# Fitting a nanobody to the helical face of an acylphosphatase

The site on this Lachnospiraceae acylphosphatase poses a problem of mixed chemistry. Its helices and loops expose valines and aromatic rings right beside acidic and basic side chains. A binder has to cover the greasy surface without stranding nearby charges away from water.

Target sequence: MTIRRYYKVYGEVQAVGFRHFSKVVADEYHLTGYVRNEYDGSVTIEVQGEEDIVRNFLEEVEKVSYHIEISRFSWENLAICSQETSFSIL

Starting nanobody (VHH): QVQLVESGGGLVQPGGRLRLSCAASGFTVSTASMQWYRQSPGTERELVAAIFAGTGETDYGDSVKGRFTISRDNAKTTVYLEMNSLKPEDTATYYCSALIRLRHYWGRGTQVTVSS

A model of the two together, with the target as the first chain:
């Protein structure tokens, strides 16, 4: 089942590589969406694809990332965006 | 088997430049995300620059943005790091890494020392 999820992620998450590895993980699992650093030091992600992978997305990104520590995050499921074909770094 | 061999490190004065090379074998360079990391004694390994599989999009650490450039030559199976305006704080061992199917492979590193 395809779902779309918003994540807002806090911690040592604007260190080099978090957005890069988010895209690497998303591309490996054929997910779509985006990742963006926010001015308050948090990271926003919308990620869409297979439900089990979307639910585990942050864990998968952490596994391949050095020096990234997620201290907390929030999430919300969103409506599917059917025209989206890639995962972008914004 | 995957192998990564870094070269091009050395001693350079502040403000100088170096070009690092990472010769890759055992995989197709264009199909992997490639990265340069660095580590100074007593510190954790730090991502310096990355180049994405396929498209060649790049990303950089804030401390090197505008001074360093990552590139790749798919025909030569080599990834480069052009380092300009070098500072003493850039002194580190520099490691090439390939991320293949979510697993990192590492070279042995090459030393860069920026000192007067």
């Amino acid at each position: 089942m395809t779902i779309r999820r918003y994540y807002k992620v806090y911690g040592e998450v604007q260190a080099v590589g978090f957005r890069h590895f988010s895209k690497v993980v998303a591309d490996e699992y054929h997910l779509t969406g985006y990742v963006r650093n926010e001015y308050d030091g948090s990271v926003t992600i919308e990620v869409q694809g297979e439900e089990d992978i979307v639910r585990n997305f942050l864990e998968e990104v952490e596994k391949v990332s050095y020096h990234i520590e997620i201290s907390r995050f929030s999430w919300e499921n969103l409506a599917i965006c059917s025209q989206e074909t890639s995962f972008s770094i914004l | 088997q995957v192998q990564l061999v870094e070269s091009g490190g050395g001693l350079v004065q502040p403000g100088g430049r170096l070009r690092l090379s990472c010769a890759a074998s055992g995989f197709t360079v264009s199909t992997a995300s490639m990265q340069w990391y660095r580590q100074s004694p007593g510190t954790e390994r730090e991502l310096v620059a990355a180049i994405f599989a396929g498209t060649g999009e790049t990303d950089y650490g804030d401390s090197v943005k505008g001074r360093f450039t990552i590139s790749r030559d798919n025909a030569k199976t080599t990834v480069y790091l052009e380092m300009n305006s070098l500072k003493p704080e850039d002194t580190a061992t520099y490691y090439c890494s390939a991320l293949i199917r979510l697993r990192h492979y590492w070279g042995r590193g090459t030393q860069v020392t920026v000192s007067s």

Residues are numbered sequentially along each chain, not by an antibody scheme, and all edits are in the nanobody. Nothing here was measured: the structures and the effects on binding are all computed. Each design is made from the best design so far and compared with it.

## F52D/D59G/L102P

What happens when aspartate, glycine and proline arrive together? In CDR2, Phe52 rests against target His20, Lys23 and Ile89, and Asp59 grazes target Arg19. In CDR3, Leu102 lies among target Val25, Glu28, Tyr29 and Val64.

The edits are predicted to diminish binding sharply, and no reliable complex emerges. Losing two hydrophobic side chains may be responsible, though no single edit can be blamed.

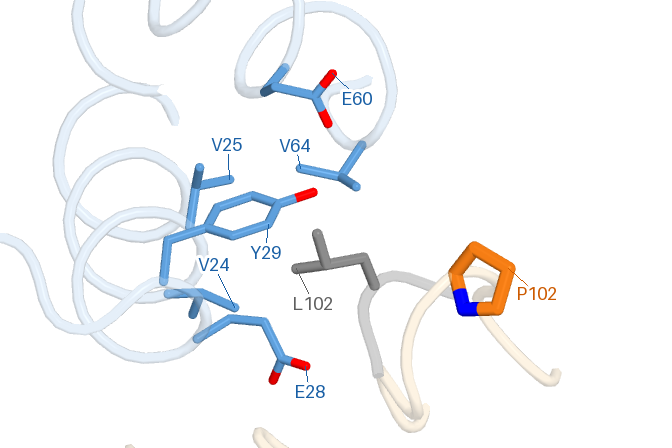
L102P is overlaid on the earlier pose near target Val25, Glu28, Tyr29 and Val64, with the old side chain gray, the new one orange and target residues blue. The close-ups each come from a single predicted structure, whose polar contacts are dashed; only those that persist from model to model count as bonds in the text.

## L99Q

Can an amide stand in for Leu99? This CDR3 residue meets target Phe21, Val24 and Val64.

The predicted effect is negative. Gln99 only brushes Phe21 and Val64, binder Leu47 loses target Val16 and Phe21, and binder His104 loses its hydrogen bond to the Val64 backbone. A polar group probably suits this greasy patch poorly.

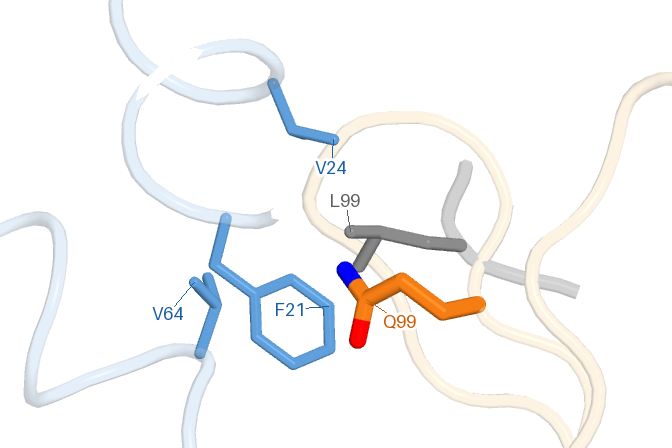
L99Q is shown with target Phe21, Val24 and Val64.

## D59S

Does it matter whether position 59 is charged? Binder Asp59 makes only glancing contact with target Arg19.

Serine is predicted to diminish binding. It skims target His20 instead, and binder Leu47 loses target Phe21. The acid may offer a useful attraction to Arg19 even without close contact.

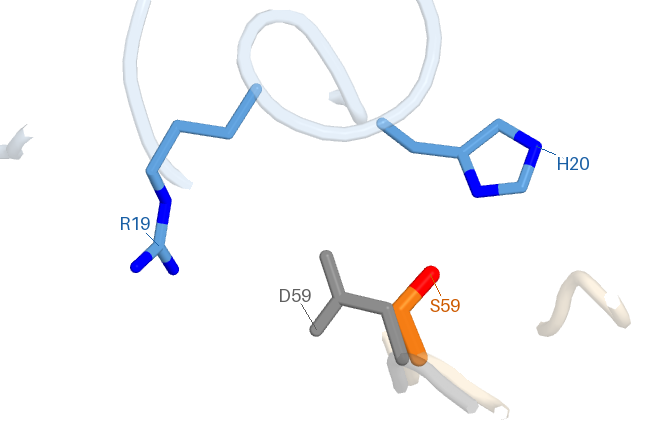
D59S is shown with target Arg19 and His20.

## I51V/D59L/L102F

How do three hydrophobic replacements fare? Binder Ile51 in CDR2 grazes target His20, Asp59 is near target Arg19, and Leu102 meets target Val25, Glu28, Tyr29 and Val64.

Together they have a negative predicted effect. Phe102 keeps the leucine's partners, Leu59 reaches target Val16, and Val51 makes no lasting contact. Binder Glu57 gains target His20, but binder Leu47, Ala50 and Phe52 lose Phe21, His20 and Lys23, respectively. Removing the acid may again contribute.

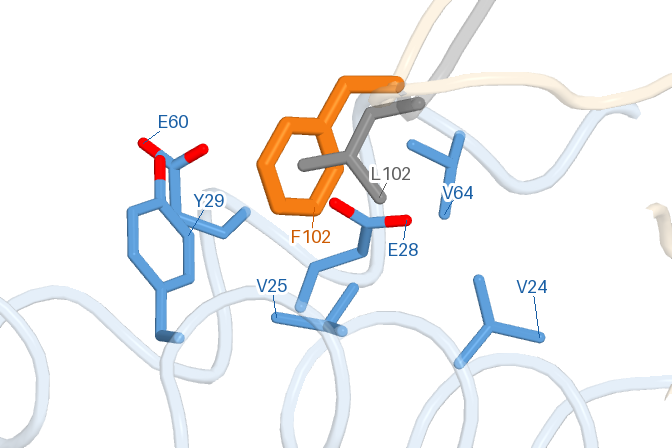
L102F is shown with target Val25, Glu28, Tyr29 and Val64.

## S33N

Is there room for asparagine in CDR1? Binder Ser33 lightly touches target His20 and Val24.

Predicted binding is essentially unchanged, and the edit is not kept. Asn33 settles against Val24, but closer contact between an amide and a hydrocarbon may be worth little.

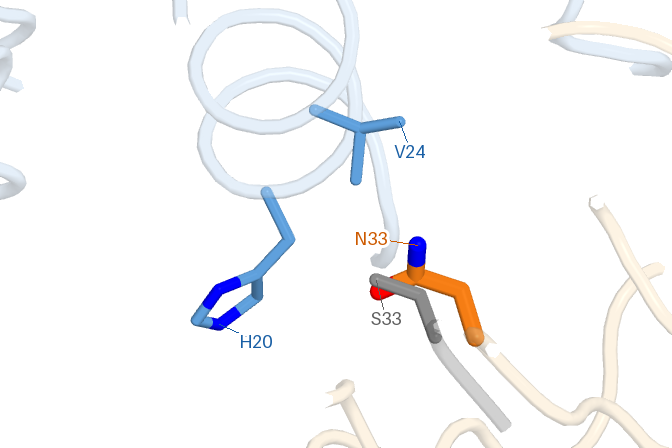
S33N is shown with target His20 and Val24.

## F52H

What does a smaller, polar ring do at position 52? Binder Phe52 lies against target His20, Lys23 and Ile89.

Histidine is predicted to boost binding, and this becomes the best design so far. His52 merely brushes target His20, Val24 and Asp27, so packing does not explain the gain. An imidazole may be more at ease beside the charges of Lys23 and Asp27.

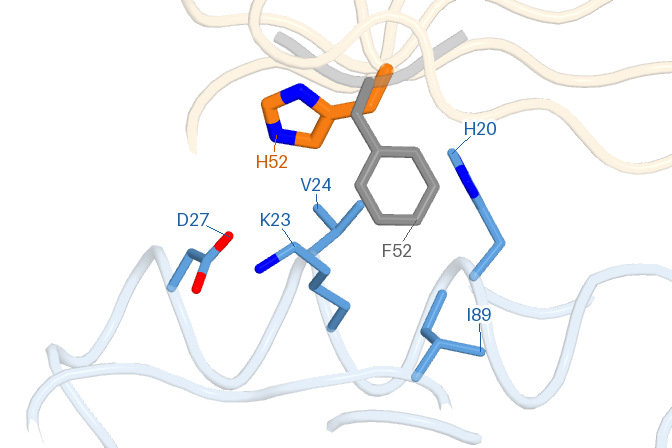
F52H is shown with target His20, Lys23, Val24, Asp27 and Ile89.

## E57F

What if an acid in CDR2 gives way to an aromatic ring? Binder Glu57 scarcely reaches target Lys23.

The predicted effect is positive, and Phe57 is carried forward with His52. The ring lies against target Arg19 and Ile89, probably covering the isoleucine and the arginine's hydrocarbon stem. Binder Glu46 gains a backbone hydrogen bond with target His67, binder Asp62 meets target Ala15, and Leu102 adds target Val24. Binder Ser33 gives up a hydrogen bond to target His20.

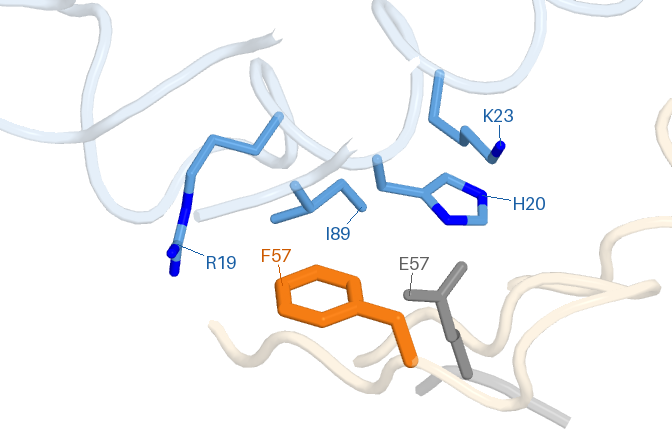
E57F is shown with target Arg19, His20, Lys23 and Ile89.

## H52R

Can arginine take over from His52? In the best design so far, this histidine leans on target Lys23 and hydrogen-bonds to target Asp27.

Arginine is predicted to diminish binding greatly, leaving no dependable pose. It could in principle pair with Asp27, but its length and a positive charge near Lys23 may outweigh that.

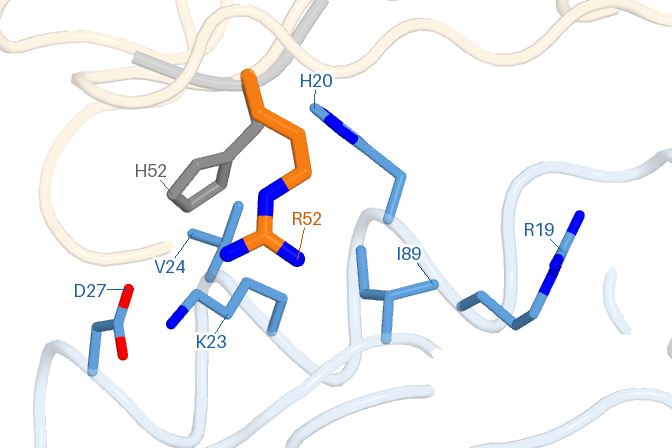
H52R is overlaid on the earlier pose with target Arg19, His20, Lys23 and Asp27.

## Q35Y/R101N/L102Y

How does the site take two tyrosines and an asparagine? Gln35 in CDR1 hydrogen-bonds to target His20 and contacts target Phe21. In CDR3, Arg101 grazes target Glu28, while Leu102 meets target Val24, Val25, Glu28, Tyr29 and Val64.

The predicted effect is strongly negative, and the nanobody cannot be placed with confidence. Crowding by either tyrosine is plausible, but the edits cannot be separated.

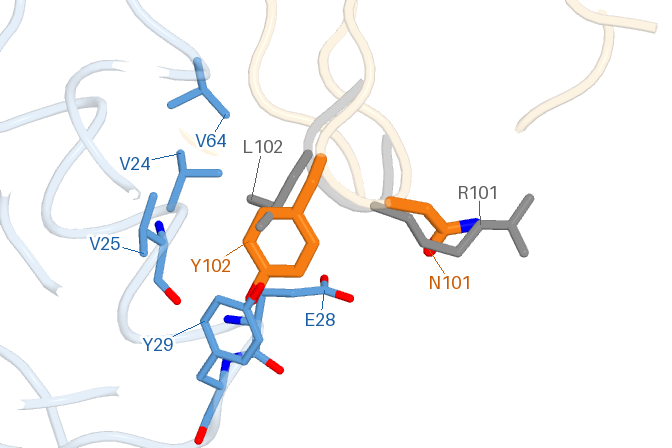
L102Y and R101N are overlaid on the earlier pose with target Val24, Val25, Glu28, Tyr29 and Val64.

## S33Y/F57Y/D59T

What do new hydroxyl-bearing side chains bring to CDR1 and CDR2? Binder Ser33 skims target His20 and Val24, Phe57 covers target Arg19 and Ile89, and Asp59 brushes target Gly17 and Arg19.

This set is predicted to diminish binding markedly. Tyr33 contacts His20 and Val24 and hydrogen-bonds to target Asp27, while binder His52 shifts its hydrogen bond from Asp27 to His20. Neither Tyr57 nor Thr59 engages Arg19, and binder Gln35 loses target Phe21. The tyrosine's new contacts may come at the expense of existing ones.

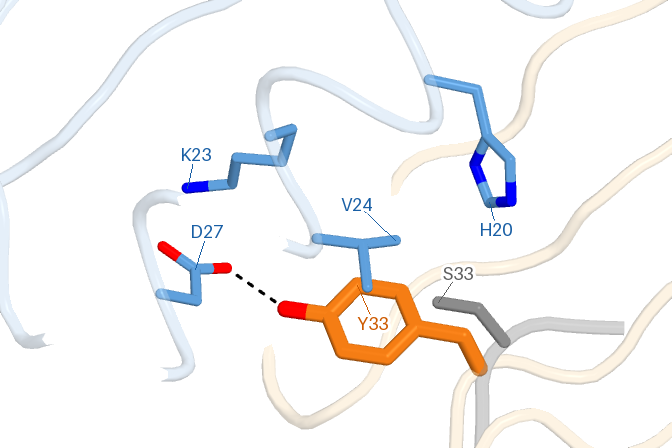
S33Y is shown with target His20, Lys23, Val24 and Asp27.

## H52I

Would a branched hydrocarbon serve at position 52? Binder His52 contacts target Lys23 and hydrogen-bonds to target Asp27.

The predicted effect is negative. Ile52 rests on target His20 and Lys23 but cannot make that bond, and binder Phe57 loses target Arg19. As with phenylalanine, a nonpolar group seems less suited than histidine to these charged surroundings.

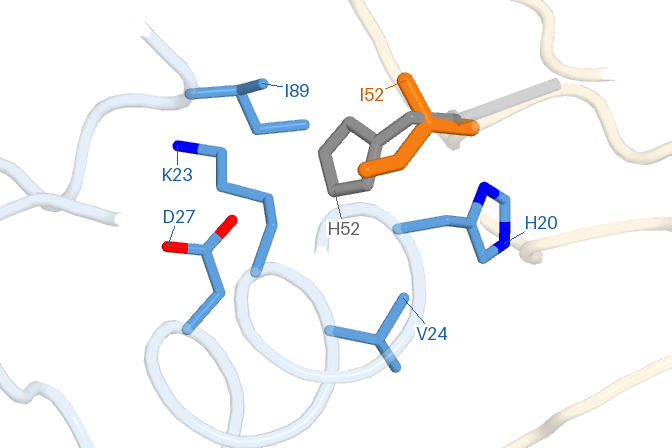
H52I is shown with target His20, Lys23, Val24, Asp27 and Ile89.

## F57G

What happens with no side chain at position 57? Binder Phe57 spans target Arg19 and Ile89.

Glycine is predicted to diminish binding. It has no persistent target contact, binder Leu47 loses target Val16, and His52 trades its hydrogen bond with target Asp27 for one with His20. This supports the inference that the ring itself contributes, although glycine may also loosen the loop.

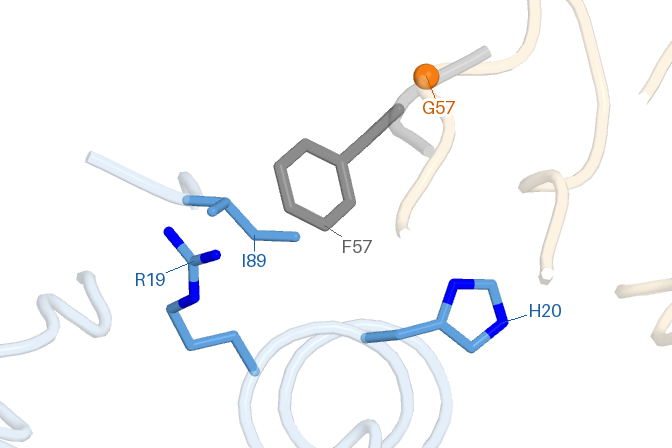
F57G is shown with target Arg19, His20 and Ile89.

## I51V

Does one carbon matter at position 51? Binder Ile51 only grazes target His20.

The predicted effect is neutral, and isoleucine stays. Val51 grazes His20 too, though binder Glu46 loses its backbone hydrogen bond with target His67. This edit probably did not drive the earlier predicted loss with I51V/D59L/L102F.

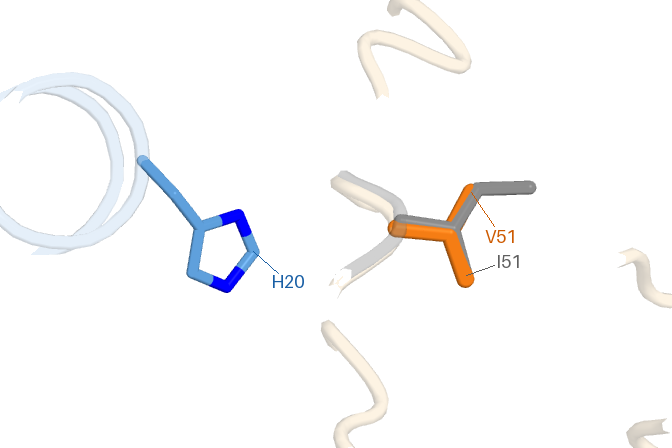
I51V is shown with target His20.

## S33Y/A50P/R101D

What follows from one edit in each CDR? Binder Ser33 brushes target His20 and Val24, Ala50 sits against His20, and Arg101 just reaches target Glu28.

The predicted effect is negative and large. Tyr33 again hydrogen-bonds to target Asp27, and Pro50 keeps His20, but Asp101 puts a negative charge close to Glu28. Binder Leu47 and Asp62 lose target Val16 and Ala15. Repulsion is a likely contributor, though the tyrosine and proline remain suspects.

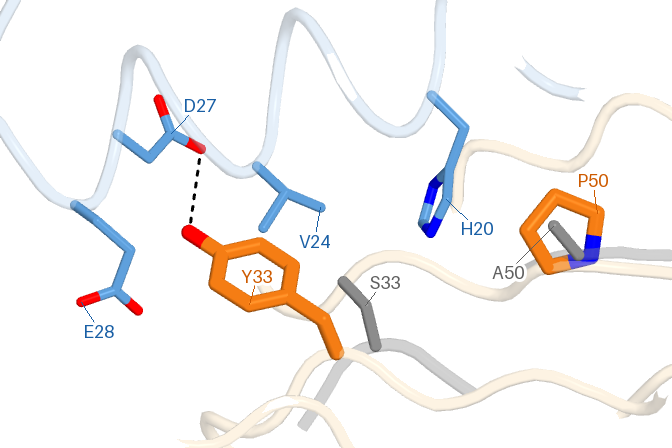
S33Y and A50P are shown with target His20, Val24, Asp27 and Glu28.

## A50G/L99I/H104T

How does the interface respond to two smaller residues and a shifted branch? Binder Ala50 contacts target His20, Leu99 meets target Phe21, Val24 and Val64, and His104 in CDR3 hydrogen-bonds to the Val64 backbone.

These edits are predicted to diminish binding substantially. Gly50 only skims His20, Ile99 keeps Phe21 and Val24 but not Val64, and Thr104 brushes Val64 without the hydrogen bond. A looser hold on Val64 may be part of the cause.

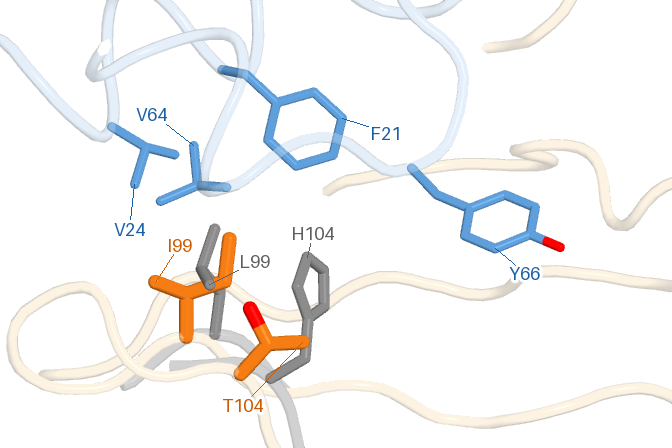
L99I and H104T are shown with target Phe21, Val24, Val64 and Tyr66.

## H104W

Can a larger ring do the job of His104? This binder residue hydrogen-bonds to the backbone of target Val64.

Tryptophan has a negative predicted effect. It keeps the bond and presses against target Phe21 and Val64, yet binder Phe57 loses target Arg19, Leu102 loses target Val24, and Glu46 loses its backbone bond with target His67. The extra bulk may shift the nanobody enough to spoil contacts elsewhere.

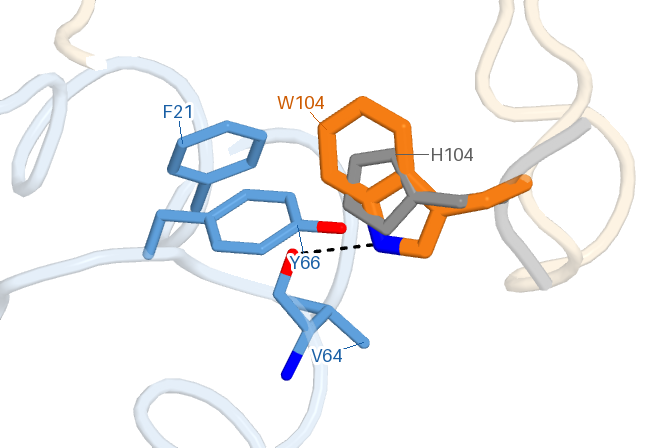
H104W is shown with target Phe21, Val64 and Tyr66.

## T31S/H52F/F57E

What if CDR2 regains its starting residues while Thr31 in CDR1 becomes serine? Thr31 has no regular target contact, binder His52 engages target Lys23 and Asp27, and Phe57 covers target Arg19 and Ile89.

The combination is predicted to diminish binding. Phe52 returns to target His20, Lys23 and Ile89, while Ser31 and Glu57 hold no lasting contacts. The reversals probably account for the result, since each undoes an earlier predicted gain.

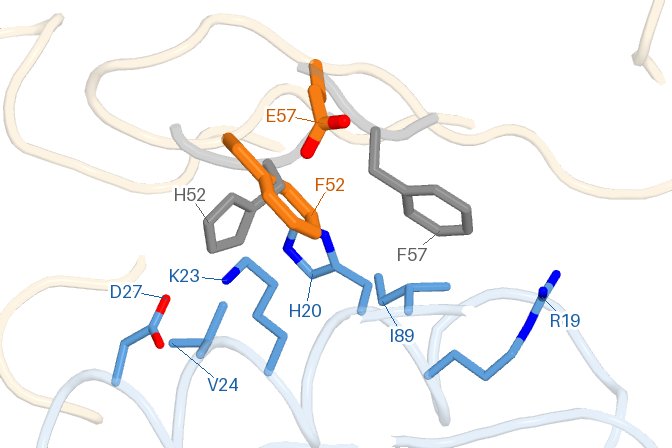
H52F and F57E are shown with target Arg19, His20, Lys23, Asp27 and Ile89.

## S33A/I51L/L99V

What do three conservative edits add up to? Binder Ser33 skims target His20 and Val24, Ile51 grazes His20, and Leu99 contacts target Phe21, Val24 and Val64.

They are predicted to boost binding, and all three are kept. Ala33 and Leu51 touch the target as lightly as their predecessors, and Val99 retains only Val64. Binder Gln35 and Phe57 now both rest against His20, while His52 loses its hydrogen bond to target Asp27. Smaller side chains may let the helix settle closer, but no edit can be credited alone.

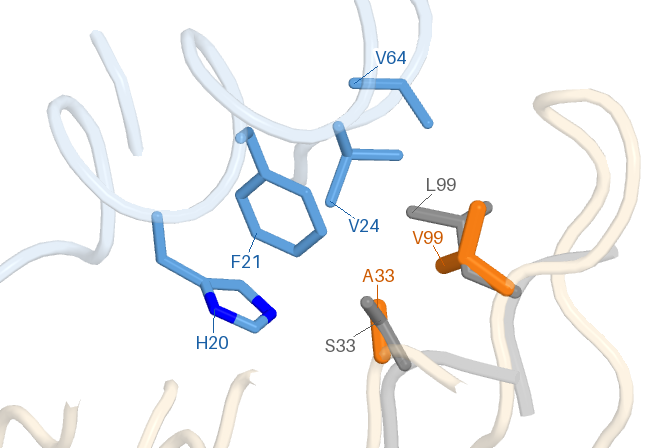
L99V and S33A are shown with target His20, Phe21, Val24 and Val64.

## H52Y/L102H/H104I

What happens when polar and nonpolar side chains are redistributed? Binder His52 leans on target Lys23, and Leu102 meets target Val24, Val25, Glu28, Tyr29 and Val64. His104 contacts target Phe21 and hydrogen-bonds to the Val64 backbone.

The predicted effect is heavily negative, with no trustworthy complex. Isoleucine's side chain cannot make that bond, and histidine may suit the valines poorly, but these remain guesses.

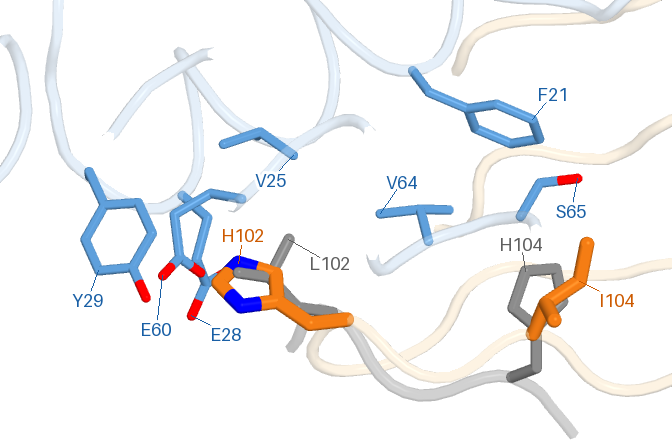
L102H and H104I are overlaid on the earlier pose with target Phe21, Val25, Glu28, Tyr29 and Val64.

## The resulting design

The best design overall carries S33A/I51L/F52H/E57F/L99V. Its interface is modelled with confidence, and it is predicted to bind far better than the starting nanobody.

Final sequence: QVQLVESGGGLVQPGGRLRLSCAASGFTVSTAAMQWYRQSPGTERELVAALHAGTGFTDYGDSVKGRFTISRDNAKTTVYLEMNSLKPEDTATYYCSAVIRLRHYWGRGTQVTVSS

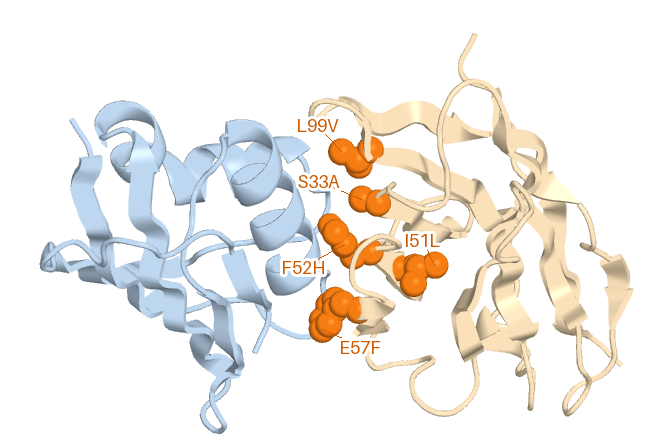
The final complex shows the target in pale blue, the binder in pale orange and the side chains that differ from the start as orange spheres.

## What this target wants from a binder

Around target Val64, the predictions favor aliphatic side chains in CDR3: valine or leucine at position 99, and leucine at 102. His104 adds a hydrogen bond to the target backbone, which tryptophan preserves with poorer predicted binding.

Along the helix bearing target Arg19, His20 and Lys23, they favor phenylalanine at binder position 57, a compact polar ring at 52 and an acid at 59, which forms a salt bridge with Arg19 in the final model. His52 need not keep its bond to target Asp27. Binder Gln35 and Ala50 hold His20, while positions 33 and 51 tolerate modest changes.

The framework completes the modelled interface. Binder Tyr37 and Trp106 meet target Tyr66, Arg45 and Glu46 engage His67, Leu47 covers Val16, and Asp62 meets Ala15.

The predictions argue against glutamine at binder position 99, arginine or purely nonpolar groups at 52, glycine at 57, serine at 59 and extra bulk at 104. Tyrosine at 33, an acid at 101 and replacements for Leu102 also look unpromising, though each was tried only alongside other edits.